A tyrosine on a strand of the Clostridium DUF3168 domain-containing protein marked the site studied here, offering both its side chain and its backbone for hydrogen bonding. Beside it lay a loop of mixed aromatic and polar residues. A nanobody modelled against this surface was altered one edit at a time, with each variant built from and compared with the best design so far. All structures and outcomes were computed predictions, and none was confirmed by experiment.

Target sequence: MQDNTEIFTILNAIASTEYQYPQSLVTASTNGQGVPADFFPVISYFDSNHNAMQYQDGKSIIEDIEYTVDVWERANPNTGELISIYSNVDKALRDNGYRRITFANLYETVTQINHYSMRYKKAFEET

Starting nanobody: QVQLQESGGGLVQPGGSLRLSCAASGTANLEYGAGWYRQAPGKERELVASINYNGYTKYAESVEGRFTISRDNVKNTLYLQMNSLKPEDTAMYYCRDYFTRSWGQGTQVTVSS

Computed backbone of the complex, before any changes:
């Protein structure tokens, strides 16, 4: 069974661990707007689907894993600076064989947050 | 109110082991991500090990294979198991709760023969 070590390594190079949170925490926190001024940009990712295929000769199994990747960006309310990483996230994943399936730019007008919702697939061979 | 309390530091000989603990209270929640940092005199504070909300870890190259970060989400406590300690590991060690951006006050680790 493939784990998420590779995608973690790729994404940790763009947004270190202190900017990685579960989707539900980000949504709950931004609705309340009680986060630090330097909270953004924030990344969330998880493996959202696994499809396994075994070759007829039984020599290998391919897992085609789908990943949901979210990036939230907002200008720092104290400095006005907007740090944008979503394009770097997308390029890094595509450069490492993750195939982008969907991309949505969801601007949240109440909280003034840019929410980039992305899905990727990558096939992993287990022998 | 956020409080992070480190413990477990001390004086140890090269090759020895120590286990650091960081107990979190208040609004800190180490389940969402936390890390250990260290600072030697005259140097910048550096990341030693971090653990994200999914449980994936990152280590400084100098400690990989010797140190292990872990946490107990029920006790809201972060740990650093330090094995095969070297004199260059001598530093003040700090715990950080990522969601609150909070730091502990530190625990001293001294490795000398």
């Amino acid at each position: 069974m493939q784990d998420n070590t590779e995608i973690f390594t790729i994404l940790n190079a763009i947004a270190s661990t202190e900017y990685q949170y579960p989707q539900s925490l980000v949504t709950a926190s931004t609705n309340g707007q009680g986060v630090p001024a330097d909270f953004f940009p924030v990344i969330s990712y998880f493996d959202s689907n696994h499809n396994a295929m075994q070759y007829q000769d039984g020599k290998s199994i391919i897992e085609d894993i789908e990943y949901t990747v979210d990036v939230w960006e907002r200008a720092n309310p104290n400095t006005g600076e907007l740090i944008s990483i979503y394009s770097n996230v997308d390029k890094a994943l595509r450069d490492n064989g993750y195939r982008r399936i969907t991309f949505a730019n969801l601007y949240e007008t109440v909280t003034q947050i840019n929410h980039y919702s992305m899905r990727y697939k990558k096939a992993f061979e287990e022998t | 109110q956020v409080q992070l309390q480190e413990s477990g530091g001390g004086l140890v000989q090269p090759g020895g082991s120590l286990r650091l603990s960081c107990a979190a209270s208040g609004t800190a929640n180490l389940e969402y991500g936390a890390g250990w940092y260290r600072q030697a005199p005259g140097k910048e504070r550096e990341l030693v090990a971090s653990i994200n909300y999914n449980g994936y870890t990152k280590y400084a190259e100098s400690v990989e294979g010797r140190f292990t970060i872990s946490r107990d989400n029920v006790k809201n406590t972060l740990y650093l198991q330090m094995n095969s300690l070297k004199p260059e590991d001598t530093a003040m060690y700090y715990c950080r709760d990522y969601f609150t951006r909070s730091w502990g006050q530190g625990t001293q680790v001294t490795v000398s023969s």

Residues are numbered sequentially along each chain, not by an antibody scheme. Initially, the nanobody's CDR2 faced a patch including target Phe8, Thr17, Gln20 and the strand residue Tyr45. CDR1 rested on target Pro22 and Leu25, while CDR3 covered the surface around target Glu18, Tyr21 and Asp38.

The first variant, p.Phe99Ser, replaced a CDR3 ring that lay against target Tyr21, Leu25 and Phe39. It was a poorer predicted binder than the starting design and was dropped. Serine only grazed Tyr21 and Leu25, and although binder Arg101 gained contacts with target Tyr19 and Phe39, these probably could not replace the lost hydrophobic packing.

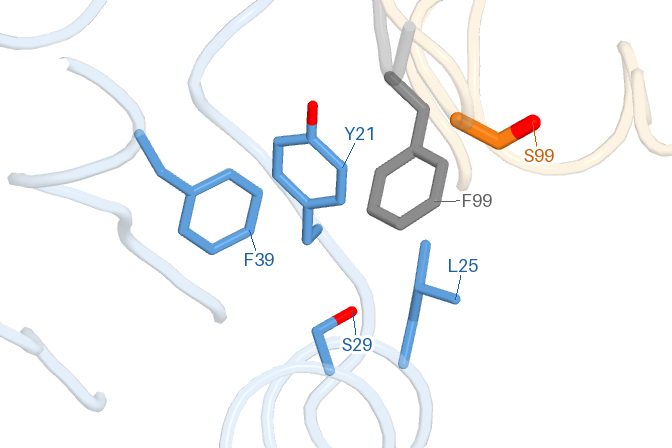
The p.Phe99Ser edit beside target Tyr21, Leu25 and Phe39, with the old side chain gray, the new one orange and target residues blue. The close-ups each come from a single predicted structure, whose polar contacts are dashed; some don't hold up in repeat predictions, and the text doesn't count them.

In CDR2, p.Tyr56Asp changed a residue that hydrogen-bonded to the backbone of target Asn4 and rested on Asn4, Thr5 and Phe8. The modelled interaction became stronger, and the edit was carried forward. Aspartate stayed against Phe8 and formed a hydrogen bond to target Tyr45. Binder Asn54 also settled against Tyr45, while binder Lys58 gained a contact with Phe8 and binder Asn52 lost one. A short hydrogen-bond acceptor may have let the loop fit more closely around Tyr45.

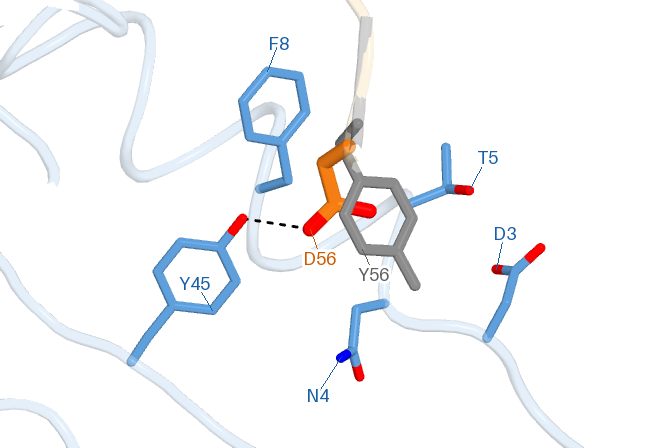
The p.Tyr56Asp edit with target Asn4, Thr5, Phe8 and Tyr45.

The variant p.Asn52Thr altered a CDR2 residue that hydrogen-bonded to target Gln20 and Tyr45. It scored far below the best design so far and yielded no reliable binding arrangement. Threonine is polar but shorter and branched near the backbone, so it probably could not bridge the same partners.

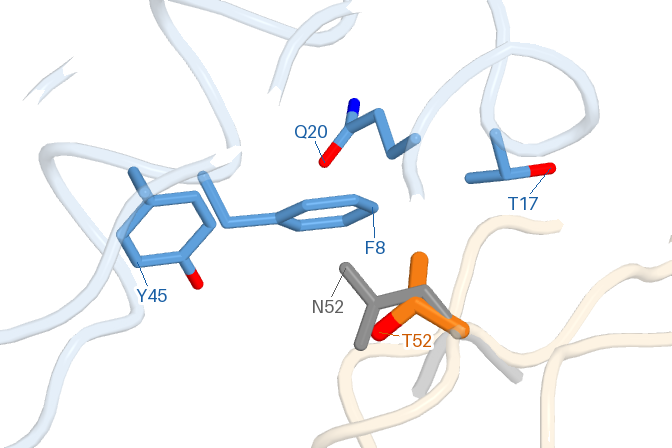
The p.Asn52Thr edit with target Phe8, Thr17, Gln20 and Tyr45.

At the same position, p.Asn52Tyr put an aromatic ring in place of the amide linking target Gln20 and Tyr45. This was expected to reduce affinity greatly. The nanobody could not be placed with confidence, perhaps because the ring was too large for the space the amide had occupied.

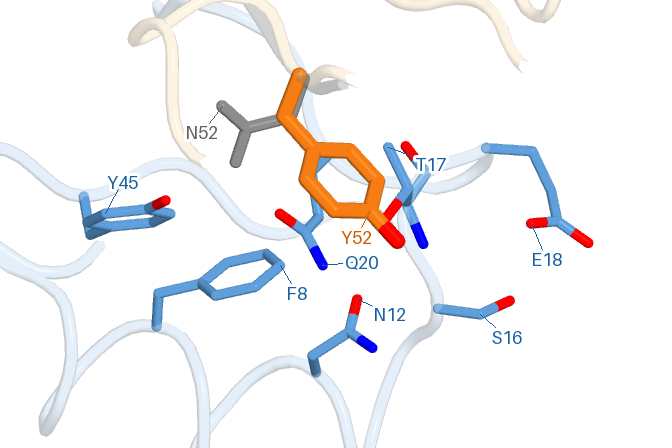
The p.Asn52Tyr variant laid onto the earlier pose, near target Phe8, Gln20 and Tyr45.

In CDR1, p.Tyr32Arg replaced the ring resting on target Pro22 and Leu25. The variant was a much poorer predicted binder, with no dependable pose. Proline and leucine offer a nonpolar surface that suits an aromatic face, and a flexible, charged side chain was probably a poor match for it.

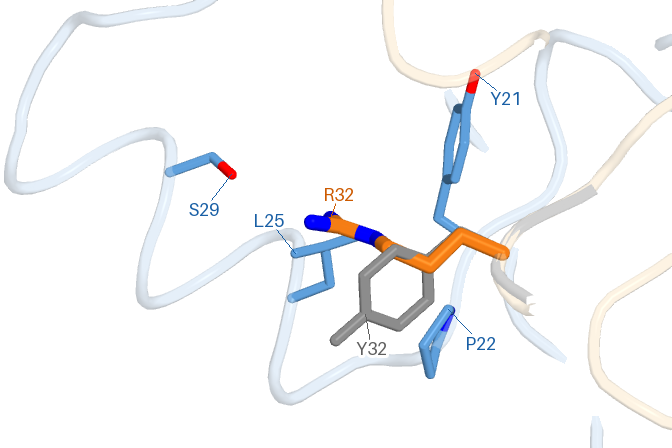
The p.Tyr32Arg variant overlaid on the earlier pose, beside target Pro22 and Leu25.

The edit p.Ser50Asn lengthened a CDR2 residue that touched target Thr17 and hydrogen-bonded to it. This variant scored above the best design so far and took its place, now carrying both Asn50 and Asp56. Asparagine made the same kinds of contact with Thr17, so the contacts did not explain the gain. Its amide may simply have met the threonine at a better distance or angle.

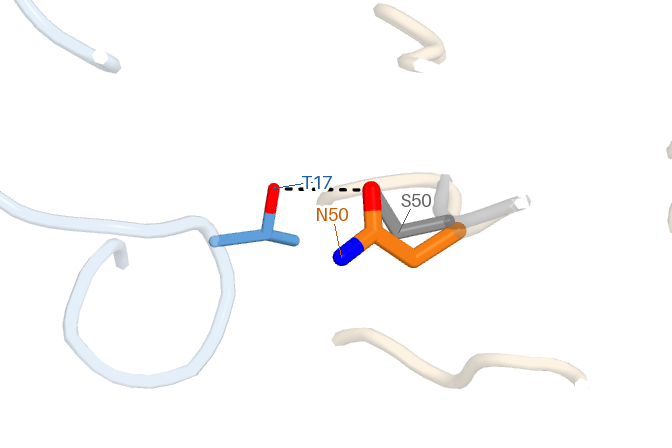
The p.Ser50Asn edit beside target Thr17.

In CDR3, p.Tyr98Asn changed a residue that lay across target Thr17 and Glu18 and bonded through its own backbone to target Tyr21. The modelled interaction became much weaker. The backbone hydrogen bond and the Glu18 contact survived, but the Thr17 contact did not, suggesting that the reach and breadth of the ring mattered.

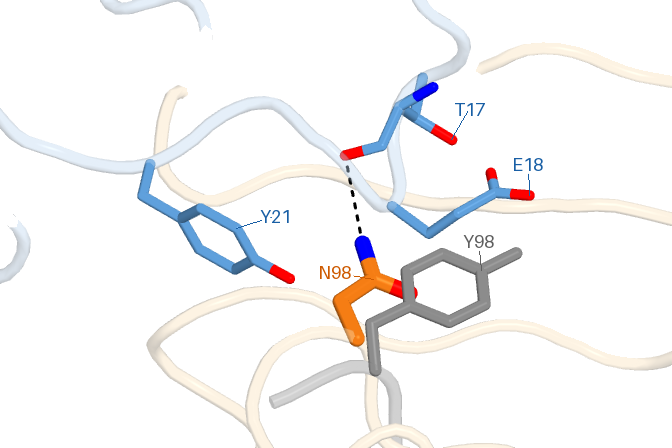
The p.Tyr98Asn edit with target Thr17, Glu18 and Tyr21.

With p.Asn50Tyr, the binder's hydrogen-bond partner for target Thr17 became aromatic. The edit was expected to hurt severely, and no trustworthy complex emerged. Since both serine and asparagine had been accommodated, the likeliest cause was excess bulk.

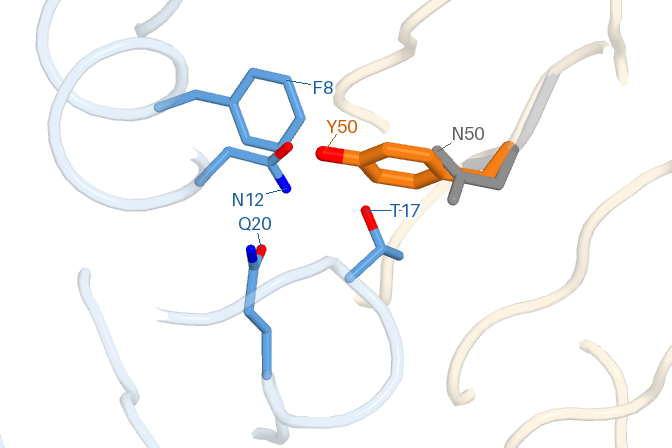
The p.Asn50Tyr variant laid onto the earlier pose, near target Phe8, Asn12, Thr17 and Gln20.

The variant p.Lys58Arg exchanged one positive side chain for another where CDR2 touched target Phe8. It scored far below the best design so far. Arginine kept that contact and reached target Asn12, and gains elsewhere included a salt bridge from binder Arg96 to target Glu18. However, binder Asn50, Asn54 and Phe99 lost their packing against target Thr17, Tyr45 and Phe39, respectively. The larger group may have disturbed the overall fit by more than the new contacts repaid.

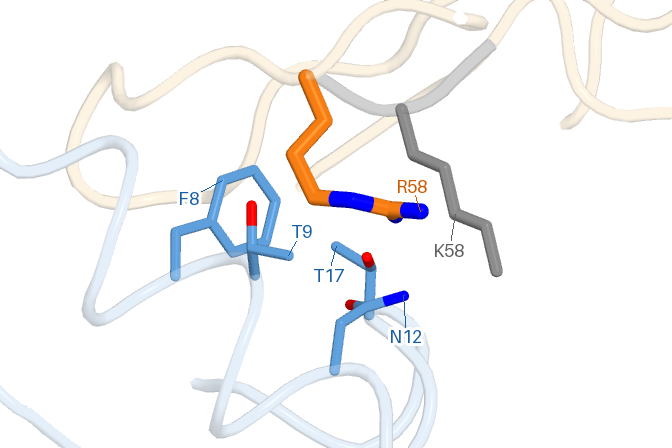
The p.Lys58Arg edit with target Phe8, Thr9, Asn12 and Thr17.

In the best design so far, Arg101 of CDR3 formed a hydrogen bond to target Tyr21 and a salt bridge with target Asp38. The edit p.Arg101Val was expected to reduce affinity sharply and left the nanobody's placement uncertain. A short hydrocarbon side chain can supply neither interaction, which probably accounted for the loss.

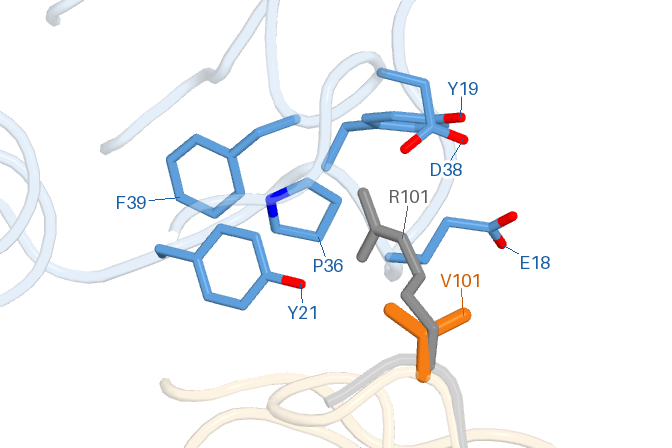
The p.Arg101Val variant overlaid on the earlier pose, near target Tyr21, Pro36 and Asp38.

Next, p.Arg101Tyr offered a ring and a hydroxyl to the arginine's partners, target Tyr21 and Asp38. The result was a far poorer predicted binder without a credible pose. The ability to donate a hydrogen bond apparently could not stand in for the charged guanidinium group.

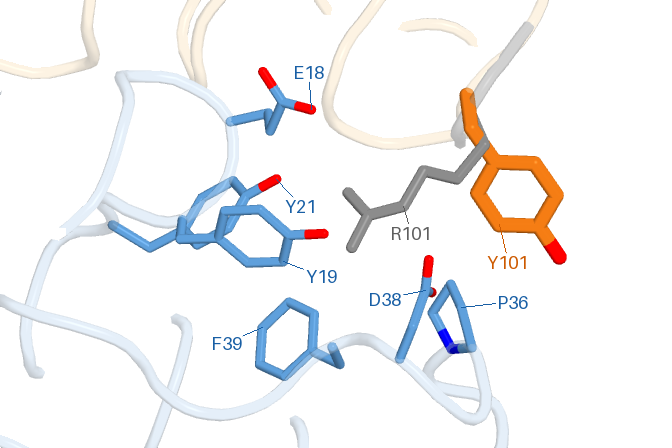
The p.Arg101Tyr variant laid onto the earlier pose, near target Tyr21, Asp38 and Phe39.

The edit p.Arg101Asn placed a small amide where arginine had reached target Tyr21 and Asp38. The modelled interaction weakened greatly. Asparagine scarcely met Asp38, and the nanobody shifted: its Asn52 lost the hydrogen bond to target Tyr45, its Asn54 stopped packing there, and its Phe99 left Tyr21. The arginine therefore seemed to help position CDR2 as well as its own loop.

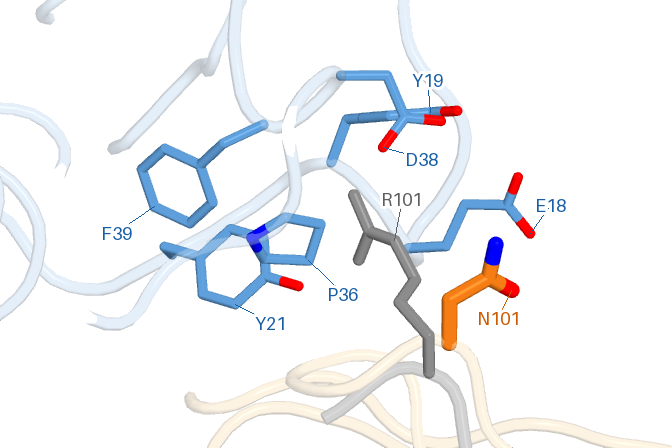
The p.Arg101Asn edit with target Glu18, Tyr21 and Asp38.

Back in CDR2, p.Asp56Ala trimmed the residue that touched target Phe8 and hydrogen-bonded to target Tyr45. It was expected to hurt considerably. Alanine still met Phe8 but lost the bond to Tyr45. New hydrogen bonds from binder Lys58 to target Asn12 and from binder Arg101 to the backbone of target Glu18 did not compensate, pointing to the carboxylate as the useful feature of Asp56.

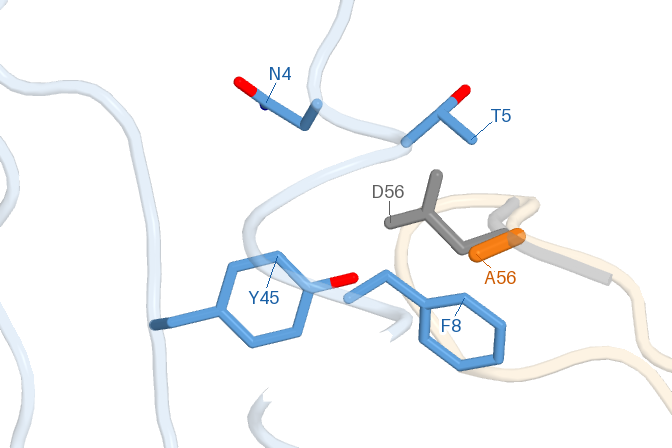
The p.Asp56Ala edit with target Asn4, Thr5, Phe8 and Tyr45.

The variant p.Arg101Phe substituted a nonpolar ring for the binder's link to target Tyr21 and Asp38. It scored far below the best design so far, and its binding geometry remained unresolved. As with tyrosine, size without positive charge appeared insufficient beside the aspartate.

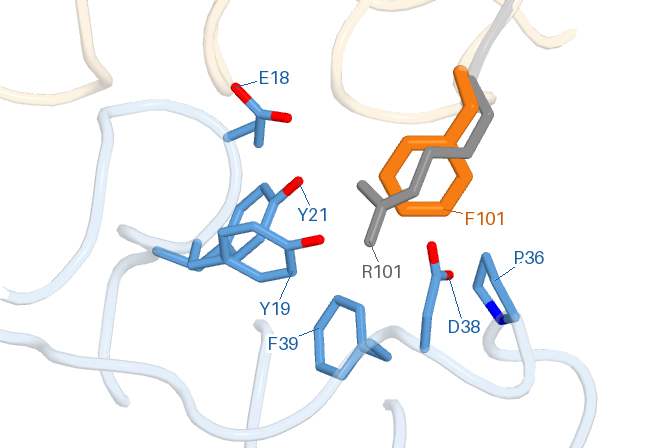
The p.Arg101Phe variant overlaid on the earlier pose, near target Tyr21, Asp38 and Phe39.

With p.Asn54Asp, a negative charge entered a CDR2 position that leaned on target Tyr45 and hydrogen-bonded to its backbone. The variant was a much poorer predicted binder. Aspartate still touched Tyr45 but bonded to target Asn4 instead, and binder Tyr53 lost a hydrogen bond to target Ser44. Unlike asparagine, aspartate has no side-chain donor, which may explain why the backbone bond gave way despite the similar shape.

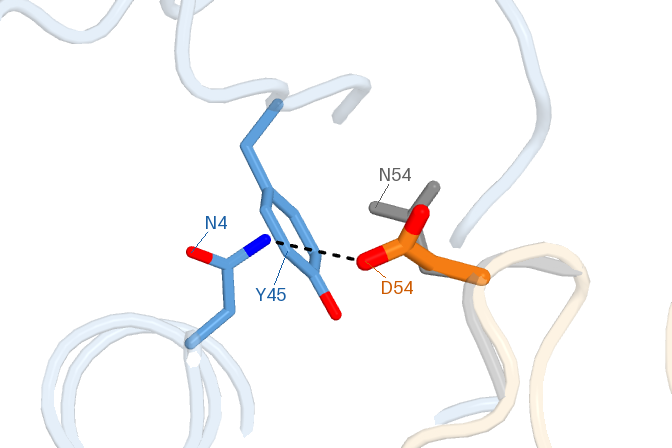
The p.Asn54Asp edit with target Asn4 and Tyr45.

The neighbouring edit, p.Tyr53Val, removed a binder residue that nestled against target Gln20, Tyr21 and Pro22 and hydrogen-bonded to target Ser44 and the Tyr45 backbone. It was expected to reduce affinity substantially, and no convincing pose was found. Valine probably lacked both the surface to cover the target loop and a polar tip to reach the strand.

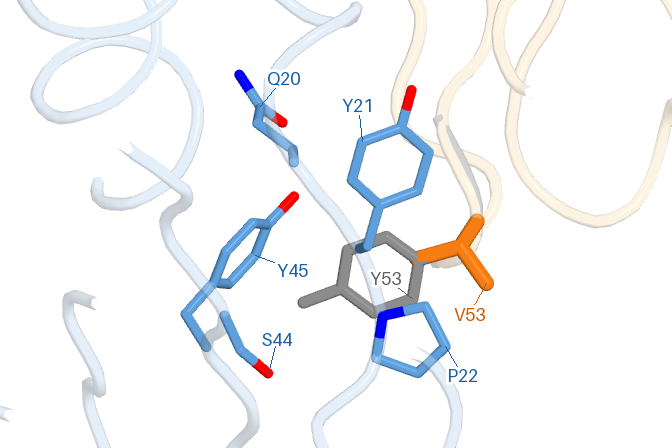
The p.Tyr53Val variant laid onto the earlier pose, with target Gln20, Tyr21, Pro22, Ser44 and Tyr45.

In p.Arg101Met, a long, flexible, neutral side chain replaced the one engaging target Tyr21 and Asp38. This variant scored far below the best design so far and could not be positioned reliably. Methionine resembles the stalk of arginine, so the missing charged end was the likely cause.

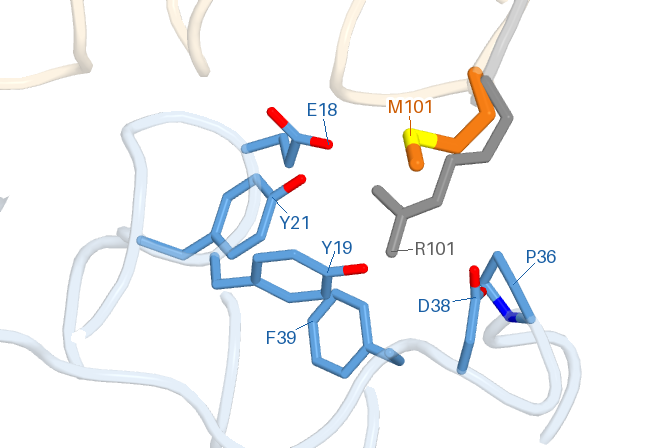
The p.Arg101Met variant overlaid on the earlier pose, near target Tyr21, Pro36 and Asp38.

The edit p.Asp56Tyr restored the starting residue, now alongside binder Asn50, in place of the aspartate contacting target Phe8 and Tyr45. The modelled interaction became much weaker. Tyrosine resumed its original contacts with target Asn4, Thr5 and Phe8 but made no bond to Tyr45. Binder Tyr53 lost its bond to target Ser44, and binder Asn54 and Lys58 no longer packed against Tyr45 and Phe8, respectively. This supported the inference that aspartate helped seat the surrounding loop.

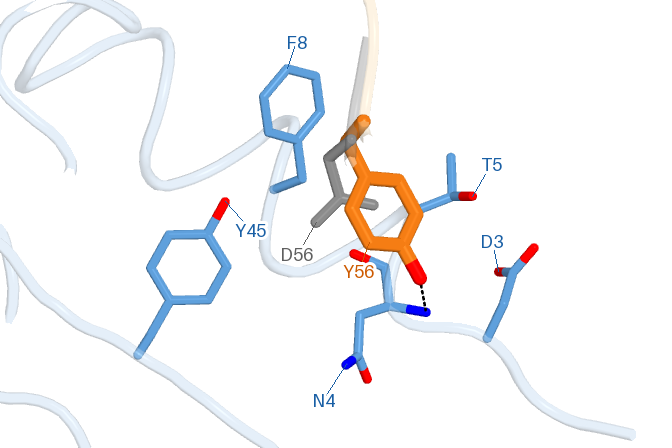
The p.Asp56Tyr edit with target Asn4, Thr5, Phe8 and Tyr45.

The variant p.Asn52Phe put a nonpolar ring where the binder had hydrogen-bonded to target Gln20 and Tyr45. It was a far poorer predicted binder, with no well-defined placement. Together with the threonine and tyrosine variants, it suggested that this position depended on both the size and the bonding pattern of asparagine.

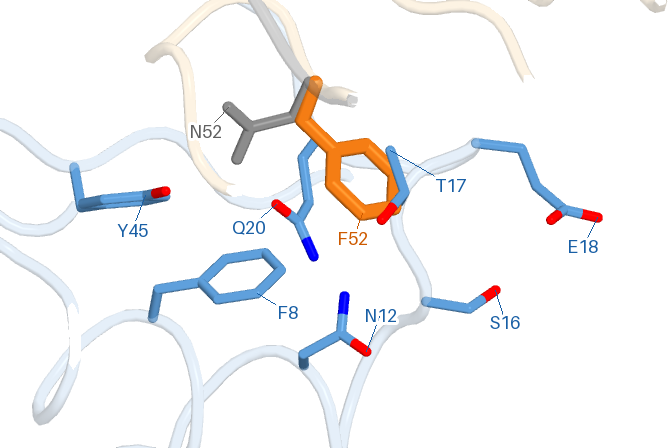
The p.Asn52Phe variant laid onto the earlier pose, near target Phe8, Gln20 and Tyr45.

The best design overall was p.Ser50Asn/p.Tyr56Asp, which scored far above the starting nanobody and had a confidently predicted interface.

Final sequence: QVQLQESGGGLVQPGGSLRLSCAASGTANLEYGAGWYRQAPGKERELVANINYNGDTKYAESVEGRFTISRDNVKNTLYLQMNSLKPEDTAMYYCRDYFTRSWGQGTQVTVSS

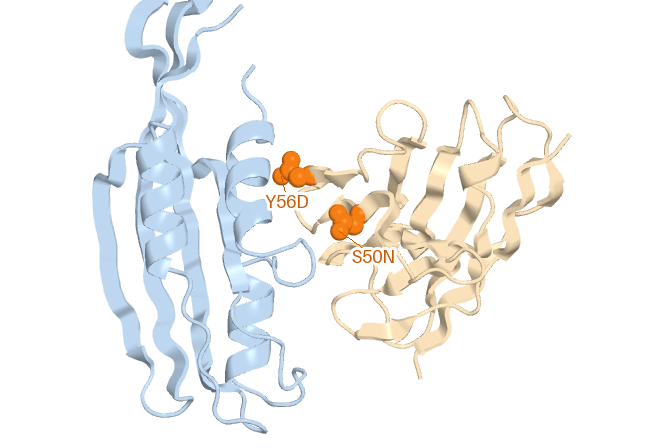
The whole final complex, with the target pale blue, the binder pale orange and the side chains that differ from the start as orange spheres.

Taken together, the predictions favored a binder with compact, polar CDR2 side chains: Asn50 for target Thr17, Asn52 between target Gln20 and Tyr45, Asn54 at the Tyr45 backbone, and Asp56 as a further partner for Tyr45. Beside target Phe8, lysine was preferred to arginine at binder position 58. They also favored aromatic residues at binder positions 32, 53, 98 and 99, covering the target surface from Thr17 to Leu25 and reaching Phe39, and arginine at position 101 to engage target Tyr21 and Asp38. The changes they disfavored were replacing those rings with small or charged side chains, putting rings at binder positions 50, 52 or 56, shortening Asn52 or Asp56, making position 54 acidic, and removing the positive charge at position 101.